Engineer: The target, a winged helix-turn-helix domain-containing protein from Lachnospiraceae, offers a patch of aromatic and aliphatic side chains with polar and charged groups alongside. How does a 90-residue minibinder cover the oily surface without stranding the polar groups?

The target sequence is MPVHLASQFFTLLYLFQHLSWVLSQSAIYEAVWKEPGDKCGSAVVNVVSQIRRKIGDEYIETVVGSGYRFAG

The starting binder is QSLLEKIKKAPLSPKFKNMYFKVYILQDELNDPDVPFNSEEQREAVREFFKEVIEFLKKEKKKHPELAELFLKEAEDLEKKFEEYVKKNQ

Backbone model:
Amino acid sequence: MPVHLASQFFTLLYLFQHLSWVLSQSAIYEAVWKEPGDKCGSAVVNVVSQIRRKIGDEYIETVVGSGYRFAG
Amino acid sequence: QSLLEKIKKAPLSPKFKNMYFKVYILQDELNDPDVPFNSEEQREAVREFFKEVIEFLKKEKKKHPELAELFLKEAEDLEKKFEEYVKKNQ
Repeated sequence: MPVHLASQFFTLLYLFQHLSWVLSQSAIYEAVWKEPGDKCGSAVVNVVSQIRRKIGDEYIETVVGSGYRFAG
Repeated sequence: QSLLEKIKKAPLSPKFKNMYFKVYILQDELNDPDVPFNSEEQREAVREFFKEVIEFLKKEKKKHPELAELFLKEAEDLEKKFEEYVKKNQ
């Protein structure tokens, strides 16, 4: 069952709580979706893309091979 | 110029800007008619966020009266919209 949990809001909240940390897709997925991170699929990539479209590209950094961090 | 753009460009603290981004994102997600808040834990987290934002903005009005008032109005309107959404869906 897809759960639409204001995932963009909670993803941004989680990144902000861990400023300067590179958080993996699985870690973000577990914190926000409350399910095992190996079930992430494309969910976190899609949410990050949606956030970037709304507030601009400069606030979430992709660290290739590692994950995302809040860069503000 | 939108409030988002005004806030991005203004000499505001990272804390101020980041709180606004969270309000902006939440507002946009609540405009999606299919977005559920399905747990009391999640609803309470949003309520605590609103309390934090409103309290912060009351203090920020001394430093940034115009932007803090505009943001406060958006946050209060969104809080009302959120509670209407919760009532309609539970």

Analyst: Mostly with its second helix, helped by the first and third helices and a loop. All structures and outcomes here are computed; none is measured. Each mutant is compared with the parent sequence, meaning the best design so far.

Engineer: What does F21D do? The binder's Phe21, in the second helix, rests against the target's Ile55 and Tyr59.

Analyst: It is predicted to weaken binding greatly, and no reliable bound arrangement emerges. Burying a carboxylate on that nonpolar surface probably costs too much lost hydration.

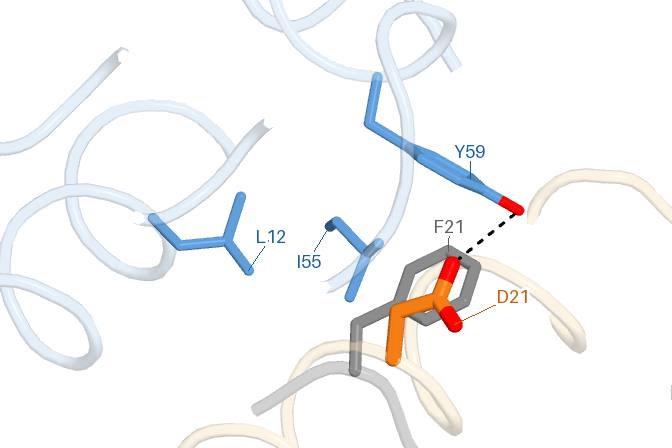
F21D beside target Leu12, Ile55 and Tyr59, with the old side chain gray, the new one orange and target residues blue. Throughout, dashed lines are the polar contacts of just the one model drawn; the discussion ignores those that don't recur across predictions.

Engineer: And L26K? Further along that helix, Leu26 touches the target's Phe9.

Analyst: Predicted affinity falls steeply, again without a trustworthy placement. Lysine likely brings a charge where the ring needs hydrocarbon cover.

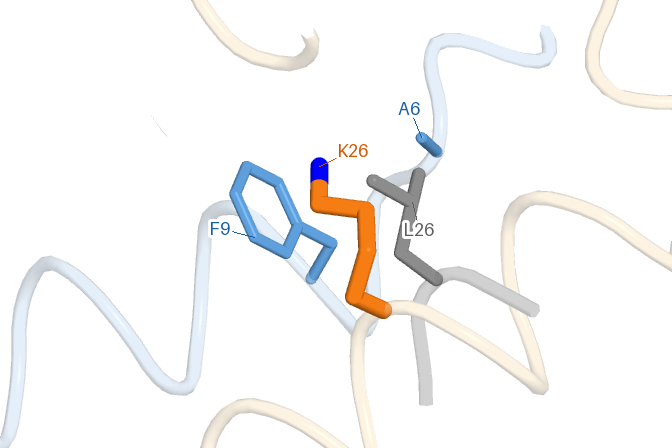
L26K, overlaid on the parent's pose, near target Ala6 and Phe9.

Engineer: Take N18D with K22Y. In the second helix, Asn18 meets the target's Phe16 and Phe70, while Lys22 lies across its Phe9, Leu12 and Leu13.

Analyst: This mutant is a far poorer predicted binder. Asp18 keeps only Phe70, Tyr22 trades Leu13 for Phe16, and the binder's Lys8 loses its salt bridge to target Glu58 and its contact with Tyr59. Either the charge among aromatics or the bulky ring could be responsible.

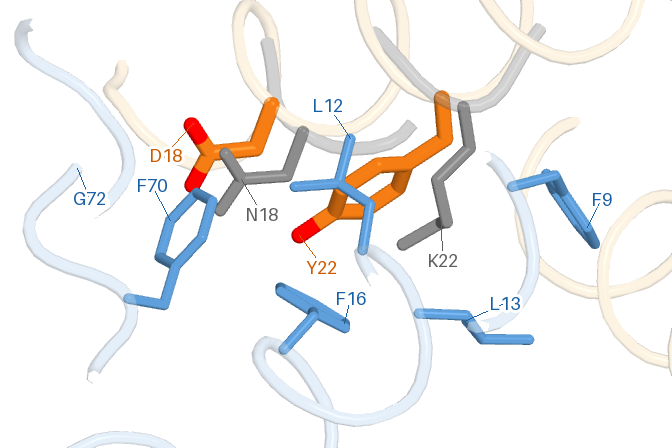
N18D and K22Y with target Phe9, Leu12, Leu13, Phe16 and Phe70.

Engineer: What about F21L with Q42N? Phe21 covers target Ile55 and Tyr59; Gln42, in the third helix, touches target Leu5 and Phe10.

Analyst: Predicted affinity is essentially unchanged, so the parent stays. Leu21 keeps both partners, and Asn42 keeps Phe10 alone. Position 21 seems to need hydrophobic bulk more than a ring.

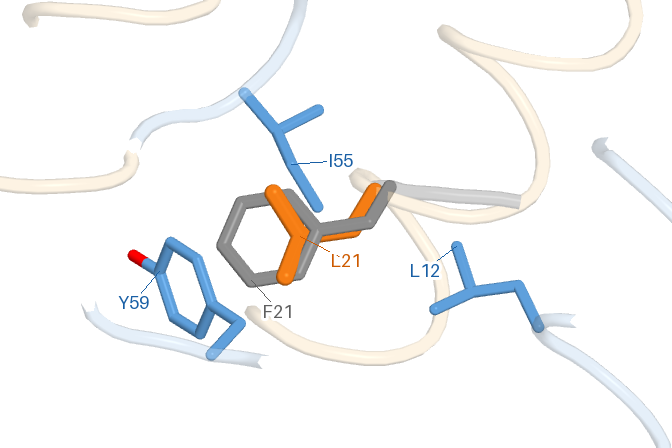
F21L beside target Leu12, Ile55 and Tyr59.

Engineer: And L4I? Leu4, in the first helix, only grazes the target's Lys54 and Ile55.

Analyst: It is predicted to leave binding about the same and is not kept. Isoleucine grazes the same pair, as might be expected of an isomer at the rim.

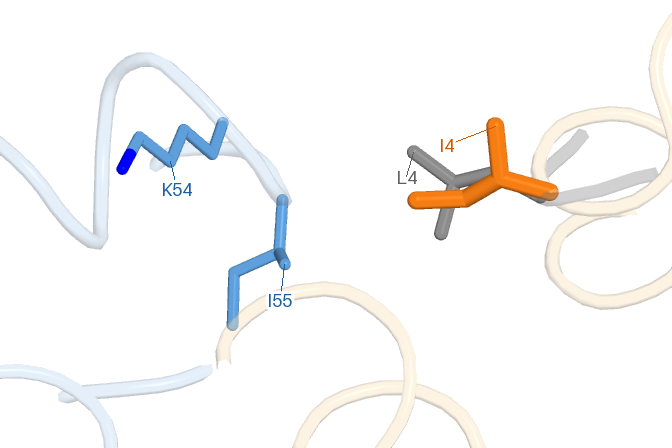
L4I near target Lys54 and Ile55.

Engineer: Consider E29V with V46W. Glu29, in the second helix, touches target Ala6 and Gln8 and hydrogen-bonds to the backbone of Ser7, Gln8 and Phe9. Val46, in the third, brushes target Phe9 and Phe10.

Analyst: The pair is predicted to destabilize the complex severely. Val29 reaches only Leu5, Trp46 finds no lasting partner, and the binder shifts. Glutamate probably caps the exposed backbone NH groups at the start of a target helix, which valine cannot do, though tryptophan's bulk may also matter.

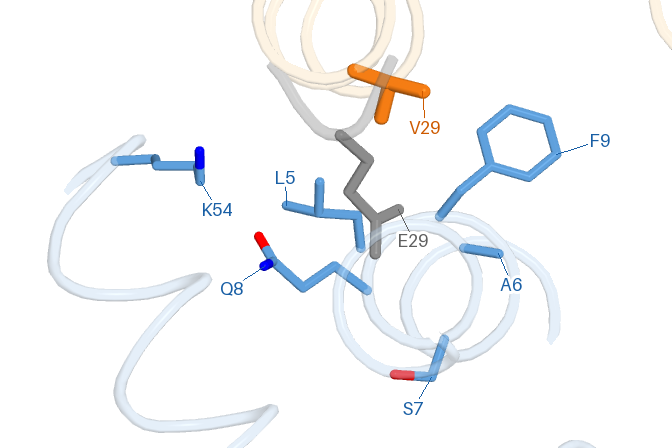
E29V near target Leu5 through Phe9 and Lys54.

Engineer: How about N18Q with I25V? Asn18 contacts target Phe16 and Phe70; Ile25, in the middle of the second helix, contacts target Gln8, Phe9, Lys54 and Ile55.

Analyst: This is a better predicted binder and becomes the parent sequence. Gln18 keeps both rings, while Val25 exchanges Lys54 and Ile55 for Leu12. The binder's Phe21 gains Phe70, and its Lys22 gains Phe16. Perhaps the helix seats more snugly, but neither edit can be credited alone.

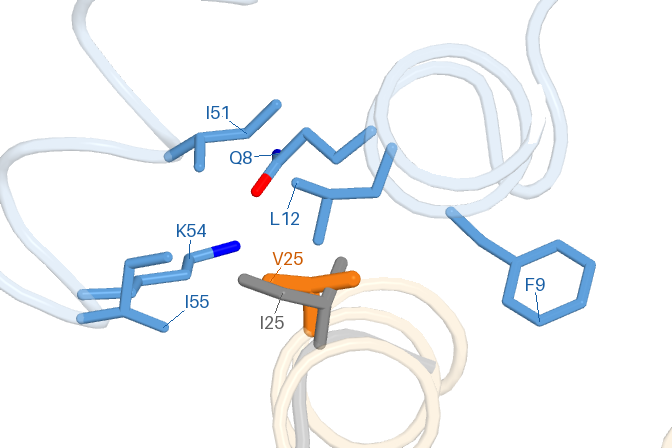
I25V among target Gln8, Phe9, Leu12, Ile51, Lys54 and Ile55.

Engineer: What does Q18L do, with Gln18 lying against the target's Phe16 and Phe70?

Analyst: Predicted affinity falls. Leucine touches the same rings, but the binder's Phe21 loses Phe70 and its Leu26 loses Ala6. In these surroundings, the branched side chain may disturb neighboring packing.

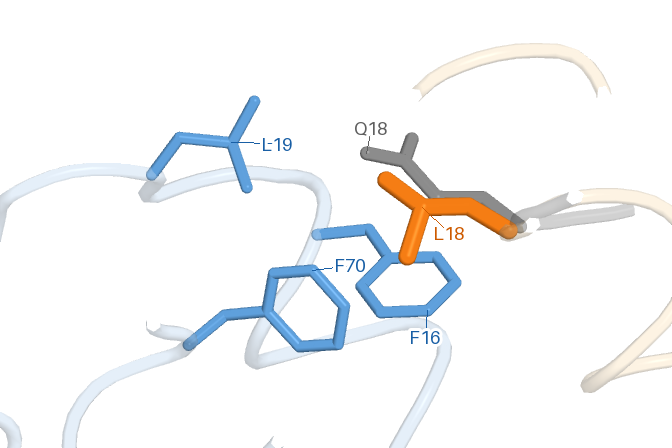
Q18L beside target Phe16, Leu19 and Phe70.

Engineer: Take F21Y with E29D. Phe21 now touches target Ile55, Tyr59 and Phe70, and Glu29 holds the target backbone from Ser7 to Phe9.

Analyst: The mutant is expected to be a much weaker binder. Tyr21 hydrogen-bonds to Tyr59 but loses Phe70. Asp29 bonds to Gln8, yet of its backbone partners keeps only Phe9. Aspartate may be too short for the cap, or the hydroxyl may fit badly.

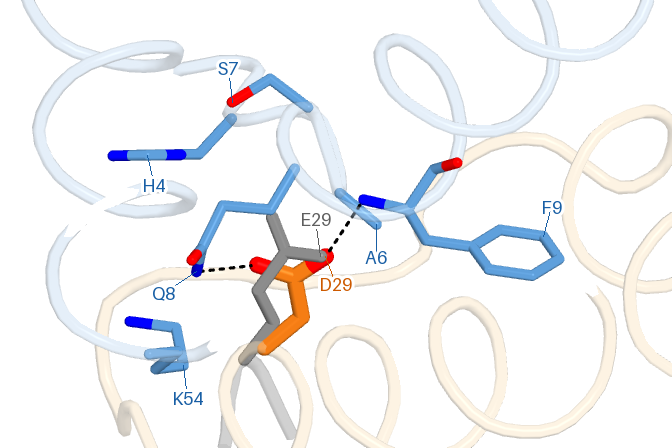
E29D near target His4, Ala6 through Phe9 and Lys54.

Engineer: And M19A? Met19 is in the second helix and has no persistent contact with the target.

Analyst: It is predicted to strengthen binding and is carried forward. Ala19 has no persistent contact either, so the contacts do not explain the gain. Alanine's preference for helices is one possibility.

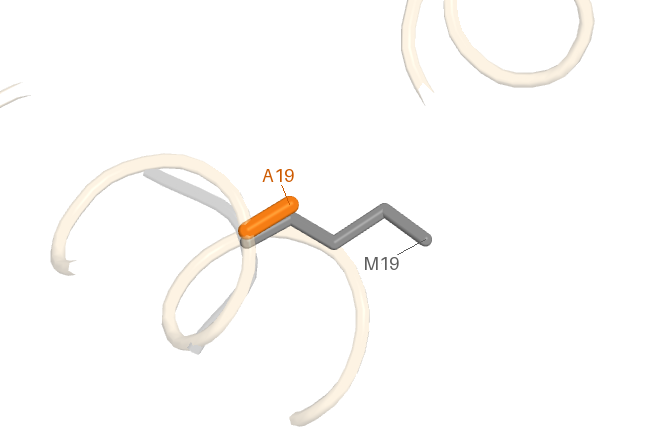
M19A, with no target residue close enough to show.

Engineer: What about K8A with K22R? Lys8, in the first helix, bonds to the backbone of target Ile55, pairs with Glu58 and touches Tyr59. Lys22 spans target Phe9, Leu12, Leu13 and Phe16.

Analyst: Together they are predicted to weaken binding. Arg22 retains those partners, whereas Ala8 merely skims Tyr59. The lost polar bonds are the likelier cause, though arginine's effect is not isolated.

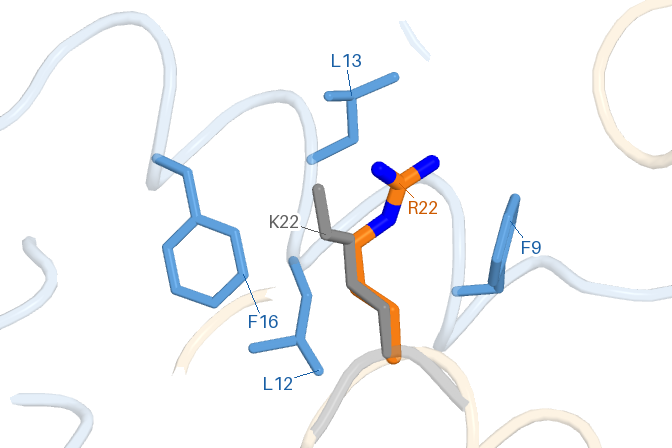
K22R against target Phe9, Leu12, Leu13 and Phe16.

Engineer: Consider E29G with D34E. Glu29 bonds to the target backbone at Ser7 to Phe9; Asp34, in the loop, has no regular partner.

Analyst: Predicted affinity falls sharply. Gly29 hardly reaches target Leu5, and Glu34 only brushes target His4. Glycine removes the cap and may loosen the binder's helix too.

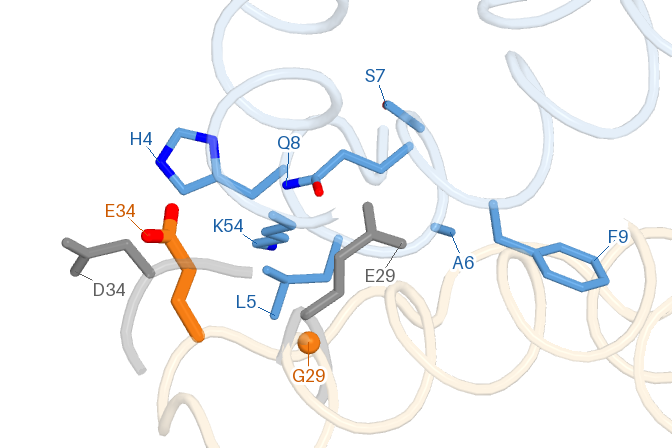
E29G and D34E near target His4 through Phe9 and Lys54.

Engineer: And L30A with F37H? Leu30, in the second helix, makes no sustained target contact, and Phe37, in the loop, just skims target Leu5.

Analyst: This is a much poorer predicted binder, with no dependable docking. The old contacts explain little; these hydrophobic residues may brace the binder's own helix and loop.

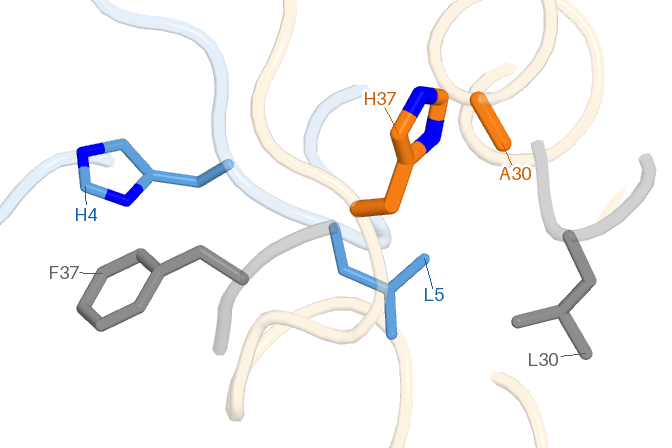
L30A and F37H, overlaid on the parent's pose, near target His4 and Leu5.

Engineer: What does F21P do, given Phe21's contacts with target Ile55, Tyr59 and Phe70?

Analyst: It is predicted to destabilize the complex greatly, leaving the binder's position uncertain. Proline gives up hydrophobic reach and, lacking a backbone NH, probably distorts the helix.

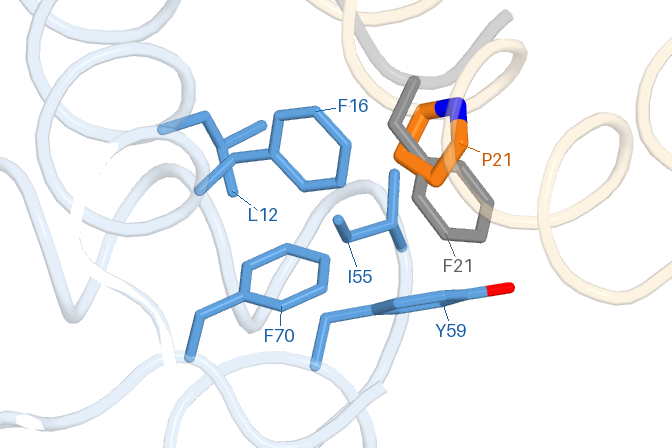
F21P with target Leu12, Phe16, Ile55, Tyr59 and Phe70.

Engineer: Take D28L with E41D. Asp28, in the second helix, forms a salt bridge with the target's Lys54. Glu41, in the third, has no stable target contact.

Analyst: The mutant is expected to be a weaker binder. Leu28 still touches Lys54 but cannot pair with its charge, and Asp41 remains unengaged. The missing salt bridge is the more plausible reason.

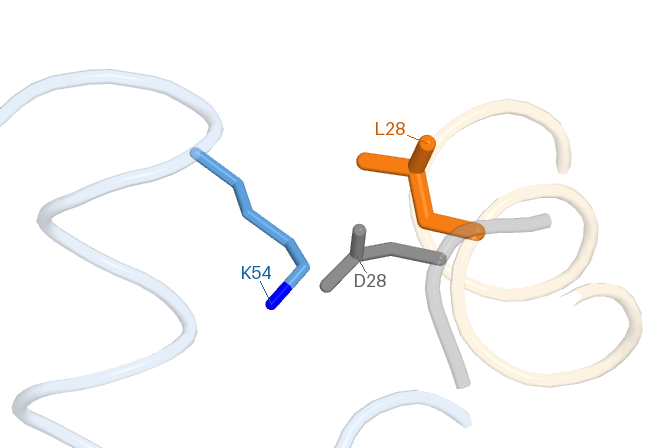
D28L beside target Lys54.

Engineer: How about E29R? Glu29 touches target Ala6 and Gln8 and bonds to the neighboring backbone.

Analyst: Predicted affinity falls a long way. Arg29 contacts only Leu5, and the backbone bonds vanish. This single edit supports the capping explanation: a positive hydrogen-bond donor is ill suited to exposed NH groups.

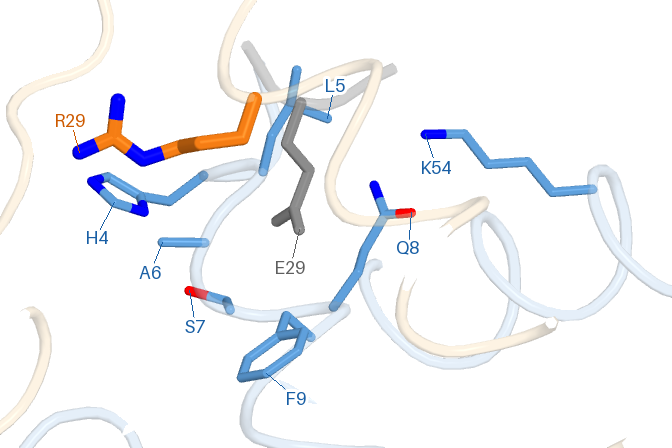
E29R near target His4 through Phe9 and Lys54.

Engineer: And Q18L with K22T? In this parent, Gln18 touches target Phe16, while Lys22 covers target Phe9, Leu12, Leu13 and Phe16.

Analyst: The pair is predicted to strengthen binding greatly and is kept. Leu18 contacts Leu15, Phe16 and Phe70, and Thr22 keeps Phe9 and Leu12. The binder's Pro14 gains Phe70 and Gly72, and its Lys15 gains Phe16, although Lys8 loses its salt bridge. Since Q18L alone lowered predicted affinity earlier, context seems decisive. Smaller, uncharged threonine may let leucine settle in, but Ala19 is also new since then, and K22T has no mutant of its own.

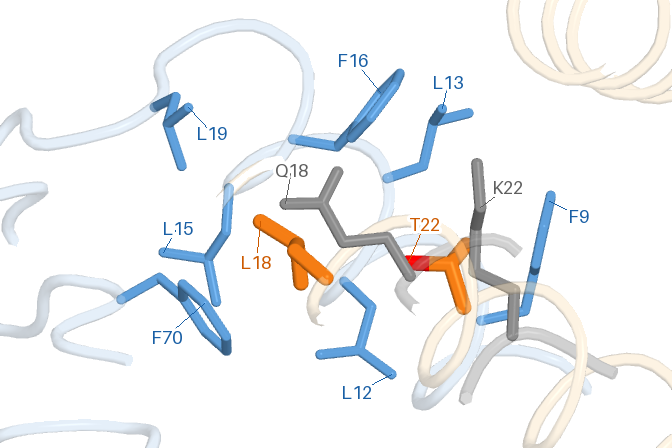
Q18L and K22T with target Phe9, Leu12, Leu13, Leu15, Phe16, Leu19 and Phe70.

Engineer: Which design comes out best overall?

Analyst: That one, a far better predicted binder than the start, with a confidently modelled interface. It carries N18L, M19A, K22T and I25V.

Its sequence is QSLLEKIKKAPLSPKFKLAYFTVYVLQDELNDPDVPFNSEEQREAVREFFKEVIEFLKKEKKKHPELAELFLKEAEDLEKKFEEYVKKNQ

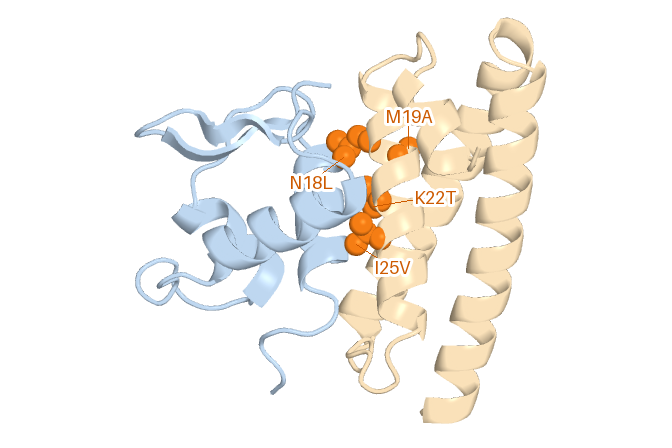
The final complex, with the target pale blue, the binder pale orange and side chains that differ from the start as orange spheres.

Engineer: So what does this target want from a binder?

Analyst: The predictions favor an intact helix with a largely nonpolar face. Binder position 21 wants a substantial hydrophobe, phenylalanine or apparently leucine, against target Ile55 and Tyr59, and position 26 favors leucine against Phe9. Compact Thr22 and Val25 over target Leu12 do well in combination with Leu18 against Phe16 and Phe70, and with alanine at 19.

Among the binder's polar residues, the predictions favor Glu29 on the backbone at the start of the target helix; every mutant replacing it fares far worse. With less certainty, they favor Asp28 opposite target Lys54, Lys8 at the backbone of target Ile55, and keeping Leu30 and Phe37. They disfavor charge at 21 or 26, proline at 21, and a positive or nonpolar side chain at 29.